Researcher: The target is a STAS domain-containing protein from Magnetospirillum: MQYKVQNDGNIALVVLEGQLDFSANDTFEKLLDTLKSSKPAKLVFDLSGLTTIDSVGLGLLYIASEDLQGVPVVLRNPQGYVARLLDLTDASKMFQIERM

The starting binder is a nanobody, numbered sequentially rather than by an antibody scheme: QVQLQESGGGLVQPGGSLRLSCAASGSFYITLRSGWYRQTPGNQRELVATINIDGSTRYADSLKGRFTISRENAENTVYLQMNSLKPEDTAIYYCKYEGLDENLIYHRYWGQGTQVTVSS

Predicted starting complex, target first:
Amino acid sequence: MQYKVQNDGNIALVVLEGQLDFSANDTFEKLLDTLKSSKPAKLVFDLSGLTTIDSVGLGLLYIASEDLQGVPVVLRNPQGYVARLLDLTDASKMFQIERM
Amino acid sequence: QVQLQESGGGLVQPGGSLRLSCAASGSFYITLRSGWYRQTPGNQRELVATINIDGSTRYADSLKGRFTISRENAENTVYLQMNSLKPEDTAIYYCKYEGLDENLIYHRYWGQGTQVTVSS
């Protein structure tokens, strides 16, 4: 998994690419440290470049929401299987999902 | 459901050691993270240590080198070894488990807390 953080004022935009799974755990935790330090008012994950997600990867997104208590988390432009998994697991109850 | 039972707290002199245990009854489909937090009166719970699904550990910066988190998967138990205890470590210590159920729904559970008092 690769990521890029783009700050737009108090909004953190994180572009994710590749596979969000068990192998991404260490990289994702470093990402969370950066986000907690910047204290954004809103967090956006751009999922357009994400090819796969598994149950661990979904769990990492939940952990981000838990660690950034009170910060809205938006999942933007999930594709293919990632979009289907988010729908099947009712992720819209925890996240705002944007499709553009 | 998961129920958590903390043990190992108590009164200890400065410089002493304690080992906290948190046993979980029940299980997640996937346990994402477990850890220890502490709270003093009038303050929010603060992170002490976590251990993630891959076994990696994280600690609050102020505790560097004095505390060690570990887990025993066969017993579904997480431990906190606390050495070189200081009066500032006096707090209620809570364990926390986070995970996904079989429907991949996120849940978090807290223990009831165990008091640690460091005083001469």

Where does it sit?

Modeller: All structures and binding effects here are computed, not measured. The nanobody covers a helical face, where target F22, V56, L58, G59, Y62 and I63 form a largely nonpolar patch, accompanied by acidic E29, D33, E66 and D67. All three binding loops, CDR1 to CDR3, make contact.

Researcher: Binder Y106, in CDR3, rests against target Y62. Which binds more tightly, the Y106H mutant or the starting design?

Modeller: The starting design, by a wide predicted margin. Histidine still meets target Y62, but binder L100 loses contact with target G59. The smaller, more polar ring may support the loop's packing less well.

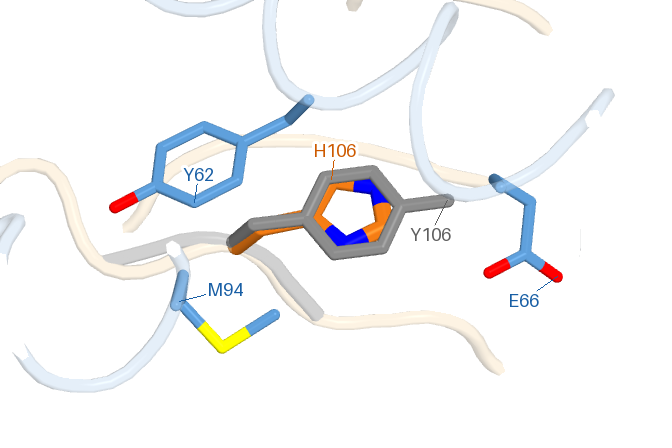
Y106H, with the old side chain in gray, the new one in orange, and target Y62, E66 and M94 in blue. The close-ups each come from a single predicted structure, whose polar contacts are dashed; the description keeps to bonds found in a majority of the models.

Researcher: Binder F28, in CDR1, has no lasting contact with the target. Is F28L a help, a hindrance or neither?

Modeller: Neither, in the prediction. Leucine finds no stable partner either, which probably explains why the swap matters so little.

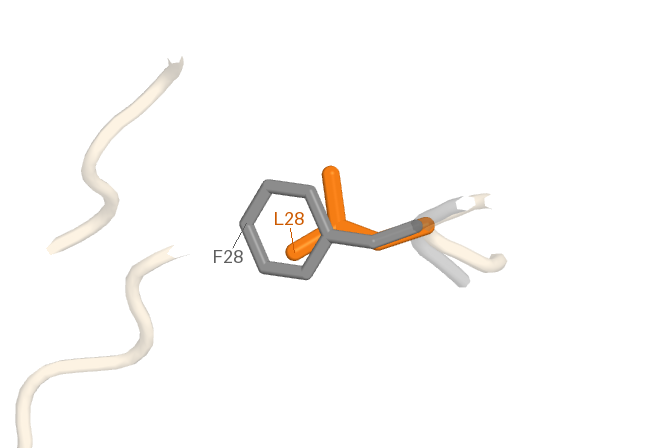
F28L, with no target residue near enough to draw.

Researcher: Binder R108, in CDR3, forms a salt bridge with target E66. Does R108S raise, lower or preserve binding?

Modeller: It is predicted to preserve it. Serine only grazes target E66, while binder Y106 now leans on that glutamate. The bridge seems dispensable, perhaps because binder K96 also pairs with the same charge.

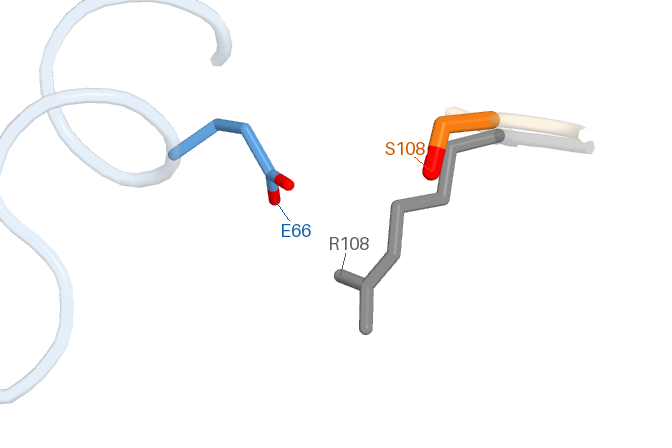
R108S beside target E66.

Researcher: Binder N52, in CDR2, lies against target E29 and hydrogen-bonds to it. Does binding drop with N52F?

Modeller: No, predicted binding climbs, and this mutant becomes the current lead. Phenylalanine keeps the contact without the hydrogen bond. Binder R58 gains a salt bridge to target E29 and no longer sits near the like charge of target K36, so the benefit may come from better charge pairing nearby.

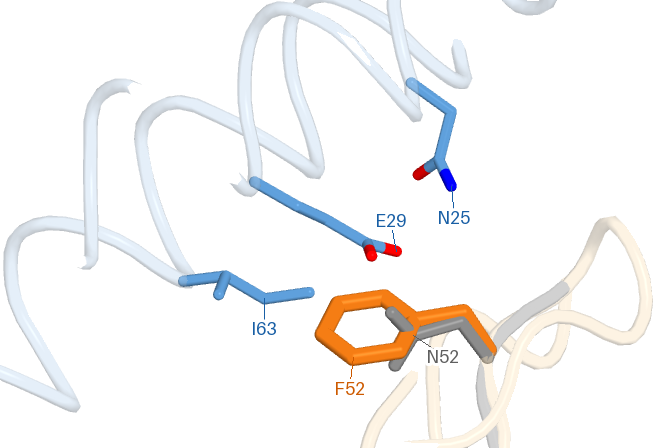
N52F with target N25, E29 and I63.

Researcher: Binder E98, in CDR3, sits close to another negative charge, target E66. What do you expect E98H to do for engagement?

Modeller: Probably weaken it. Histidine packs against target I63 and E66, but binder S56 loses a hydrogen bond to target E29, and binder D54 is no longer near that glutamate. Relieving the apparent repulsion may cost a good fit elsewhere.

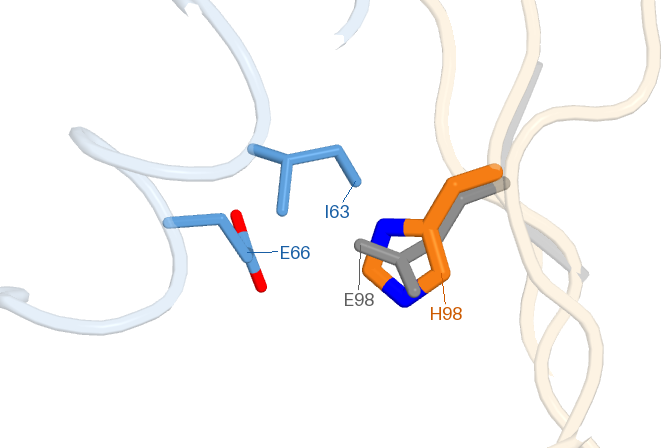
E98H with target I63 and E66.

Researcher: Binder L32, in CDR1, covers target G59 and I63. Weaker or stronger with L32T?

Modeller: Much weaker, as modelled. Threonine reaches only target G59, and binder L100 loses its contact there. Glycine leaves room on a helix surface, and a short, polar side chain probably fills that room poorly.

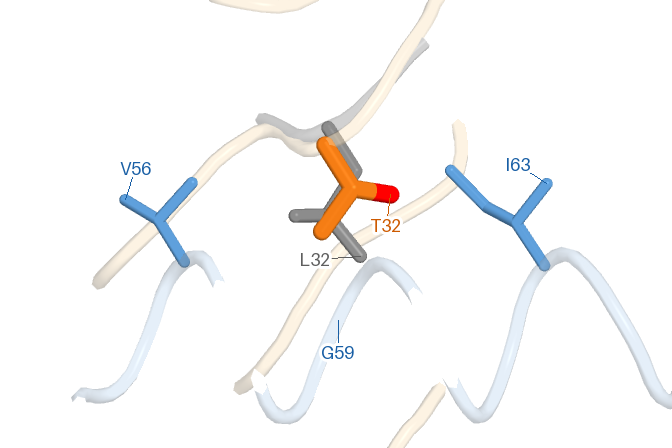
L32T with target V56, G59 and I63.

Researcher: In the current lead, binder I30 of CDR1 just brushes target S55. Which binds more tightly, that lead or its I30L mutant?

Modeller: Neither; the predictions look equivalent. Leucine settles against target S55 and V56, but the added contact brings no clear benefit, so the edit is not kept.

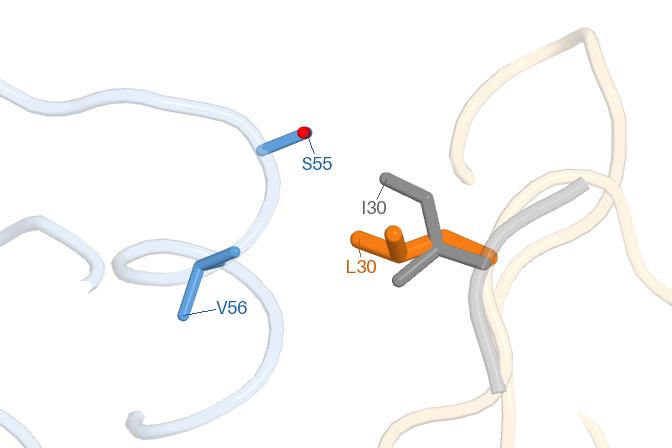
I30L beside target S55 and V56.

Researcher: Binder F52 rests on target E29. What is your verdict on F52Y: help, hindrance or neither?

Modeller: Neither, by the prediction. Tyrosine touches target N25 as well as E29, yet its hydroxyl appears to add little. The current lead keeps phenylalanine.

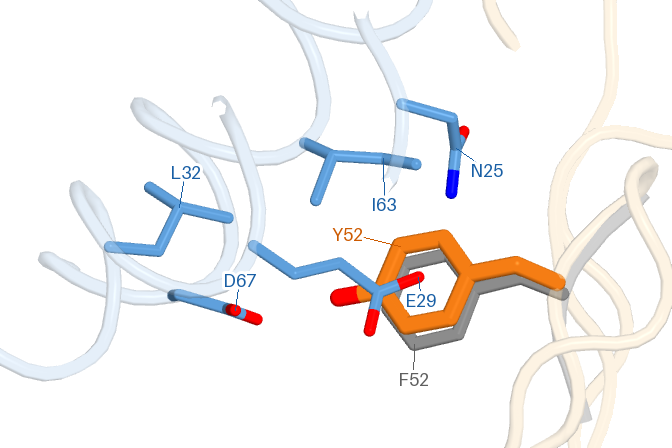
F52Y with target N25, E29, L32, I63 and D67.

Researcher: L32F puts a ring where the binder's leucine meets target G59 and I63. Does that raise, lower or preserve binding?

Modeller: It lowers predicted binding sharply. Phenylalanine keeps those contacts and adds target V56, but binder L100 again comes off target G59. Since both a smaller and a larger residue do badly, leucine's shape probably lets CDR1 and CDR3 share this spot.

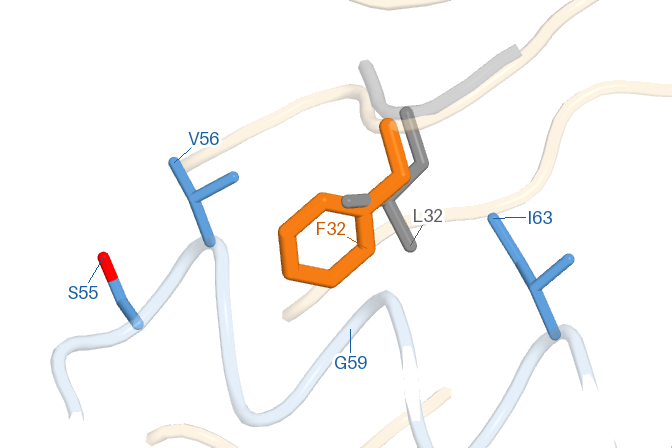
L32F with target S55, V56, G59 and I63.

Researcher: Binder K96, at the base of CDR3, makes a salt bridge to target E66. Does binding fall with K96H?

Modeller: Yes, it is predicted to fall steeply. Histidine has no persistent target contact, binder E98 no longer neighbors target E66, and binder R58 is back near target K36. Shorter and mostly uncharged, histidine probably cannot replace lysine's ion pair.

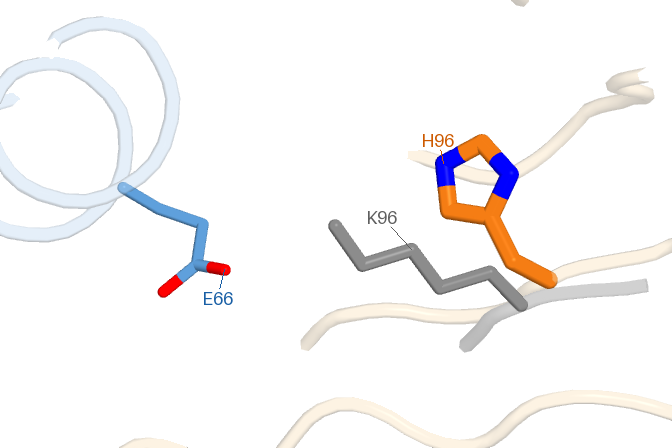
K96H beside target E66.

Researcher: Back to binder Y106 and its contact with target Y62. What would Y106R mean for engagement?

Modeller: Far weaker engagement is expected. The mutant cannot be placed reliably on the target, so its contacts are unknown. Together with the histidine result, this suggests that the position favors a large, neutral aromatic ring.

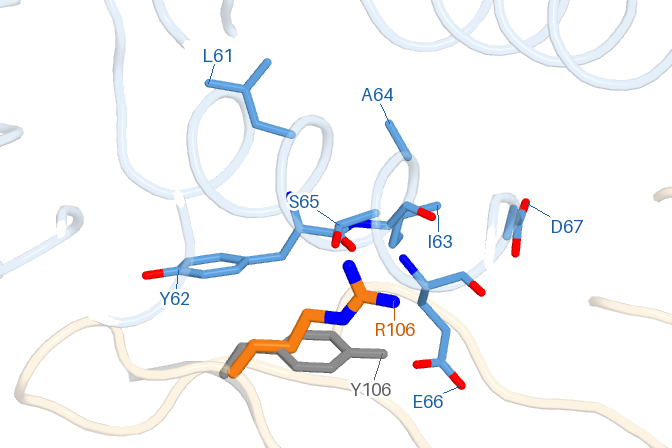
Y106R laid onto the earlier design's pose, with target L61, Y62, I63, A64, S65, E66 and D67.

Researcher: Binder R33, in CDR1, lies along target I63 and forms a salt bridge with target D67. Is R33N weaker or stronger?

Modeller: Far weaker in the prediction, with no dependable bound arrangement. Asparagine lacks both arginine's reach and its charge, and either loss could be responsible.

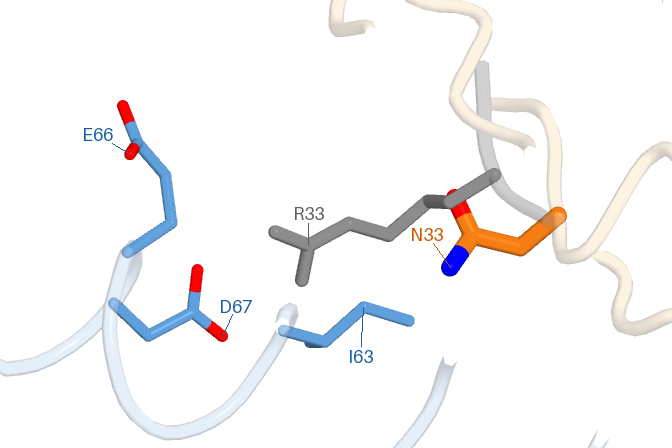
R33N with target I63, E66 and D67.

Researcher: E98Y replaces the binder's glutamate near target E66 with tyrosine. Does the mutant or the current lead bind more tightly?

Modeller: The current lead is predicted to. Like histidine, tyrosine contacts target I63 and E66, while binder D54 and S56 part from target E29. Binder R33 gains a bridge to target E29 and binder I53 touches target N25, but these do not compensate. Rings may crowd this position, or the glutamate may help arrange the binder's own positive side chains.

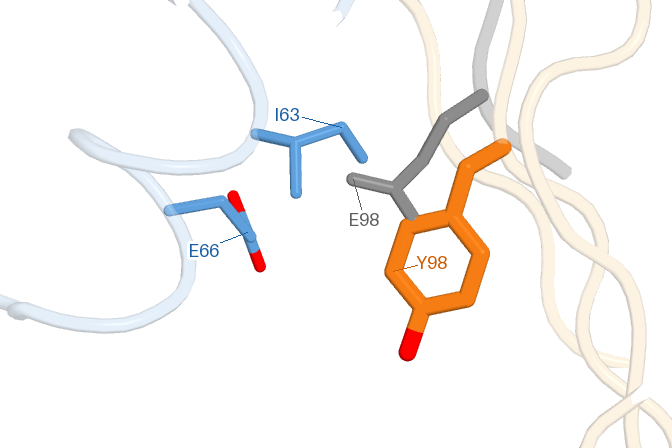
E98Y with target I63 and E66.

Researcher: Binder N103, in CDR3, only skims target T89. Does N103K help, hinder or do neither?

Modeller: Neither, as computed. Lysine makes the same glancing contact, so the added charge probably lies too far out to matter.

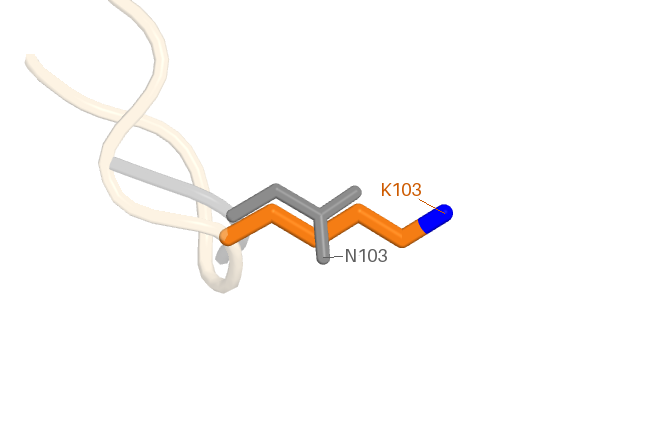
N103K, with no target residue close enough to be shown.

Researcher: Binder S56, in CDR2, hydrogen-bonds to target E29. Is binding raised, lowered or preserved by S56G?

Modeller: Preserved, according to the prediction. Glycine gives up that contact, and binder D54 loses its hydrogen bond to target N25. Such bonds may be worth little here, since water can satisfy the same groups.

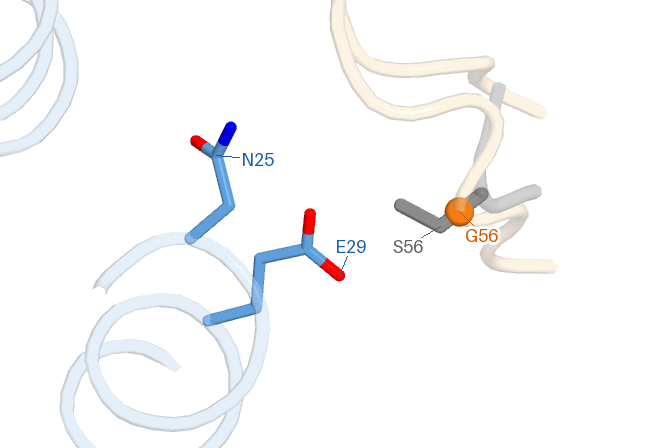
S56G with target N25 and E29.

Researcher: And if S56H puts histidine in place of that serine bonded to target E29, does binding drop?

Modeller: No, modelled binding holds steady. Histidine hydrogen-bonds to target E29 and packs against it. Binder D54 is no longer near that charge, while binder L100 loses contact with target Y62. With glycine also accepted, the position looks tolerant.

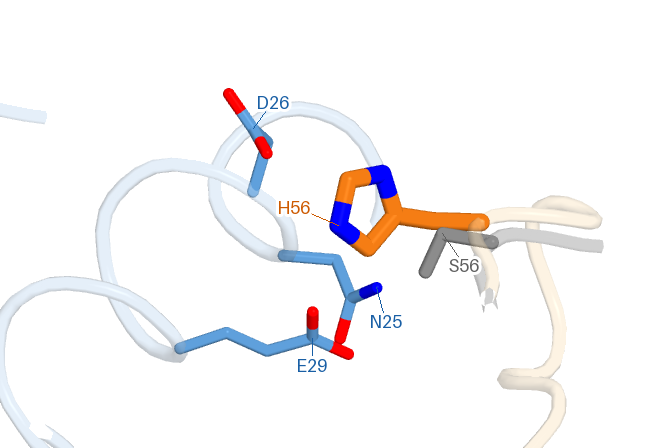
S56H with target N25, D26 and E29.

Researcher: R33M swaps the binder arginine that meets target I63 and D67 for methionine. What is your forecast for engagement?

Modeller: Probably much weaker, and no trustworthy pose emerges. Methionine is long and flexible but neutral. Its faring badly alongside asparagine suggests that length alone is insufficient and arginine's charged tip matters.

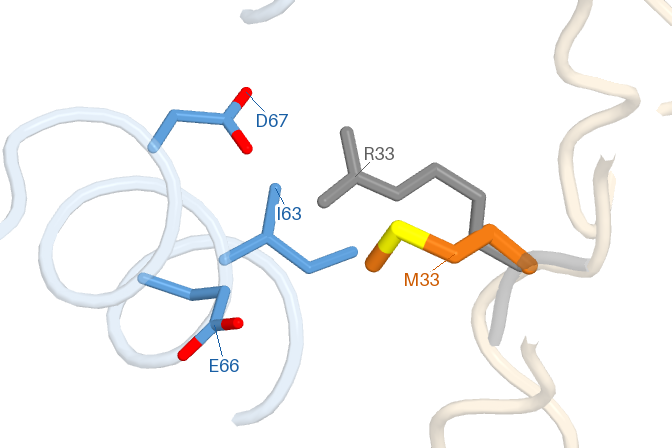
R33M laid onto the earlier design's pose, with target I63, E66 and D67.

Researcher: The ring of binder F52 lies against target E29. Weaker or stronger with F52S?

Modeller: Stronger, as predicted, making this mutant the current lead. Serine hydrogen-bonds to target E29, and binder R33 gains a salt bridge there. Binder R58 now pairs with target D26 and hydrogen-bonds to its backbone. Binder D54 no longer sits near target E29, and binder S56 loses its bond to it. A ring is evidently unnecessary: as with phenylalanine, the gain may come from how neighboring arginines reach the target's acids.

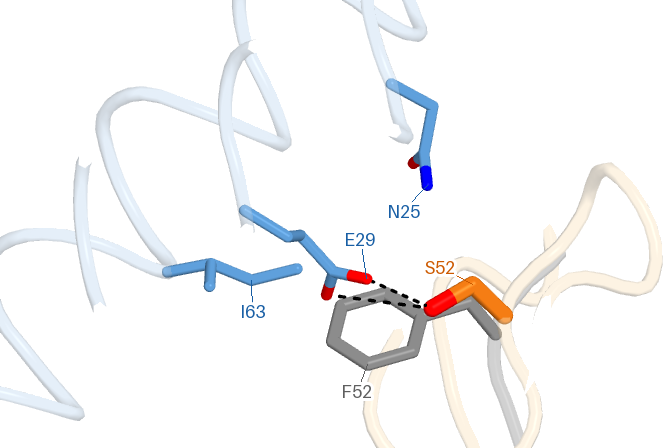
F52S with target N25, E29 and I63.

Researcher: Which design comes out best overall?

Modeller: The one carrying N52S, reached by way of phenylalanine, as its only change. It has a confidently modelled interface and is predicted to bind better than the start: QVQLQESGGGLVQPGGSLRLSCAASGSFYITLRSGWYRQTPGNQRELVATISIDGSTRYADSLKGRFTISRENAENTVYLQMNSLKPEDTAIYYCKYEGLDENLIYHRYWGQGTQVTVSS

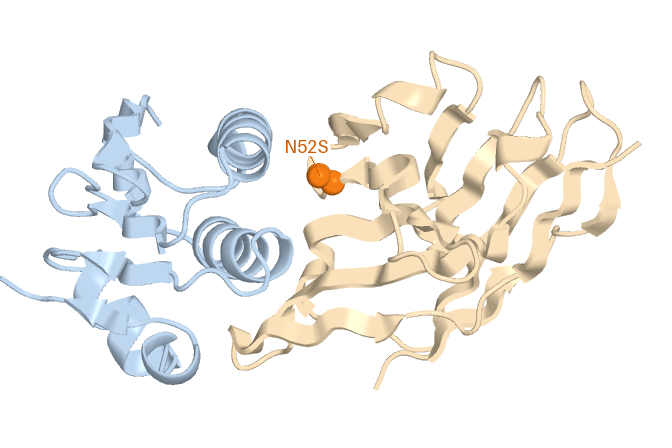
The whole final complex, with the target pale blue, the binder pale orange and the changed side chain, binder S52, as orange spheres.

Researcher: What does this target want from a binder?

Modeller: The predictions favor a closely fitted nonpolar center with positive charges facing the target's acids. In the center, they favor leucine at binder 32 over target G59 and I63, and tyrosine at binder 106 against target Y62. Binder I53, L100 and L104 also pack on this face, though no edit tests them directly.

For charge pairing, they favor binder R33 reaching target D67 and E29, and binder K96 reaching target E66. At binder 52, small, hydrogen-bonding serine does best among the residues tried, with binder R58 bridging to target D26 and D33.

They argue against resizing binder L32, replacing binder Y106 with histidine or arginine, neutralizing binder R33 or K96, or putting a ring at binder E98 to relieve its apparent repulsion. Binder positions 28, 30, 56, 103 and 108 accept the edits tried without improving. Extra contact alone earns little here; the predictions favor keeping the central fit intact while letting long, positive side chains reach the acidic residues around it.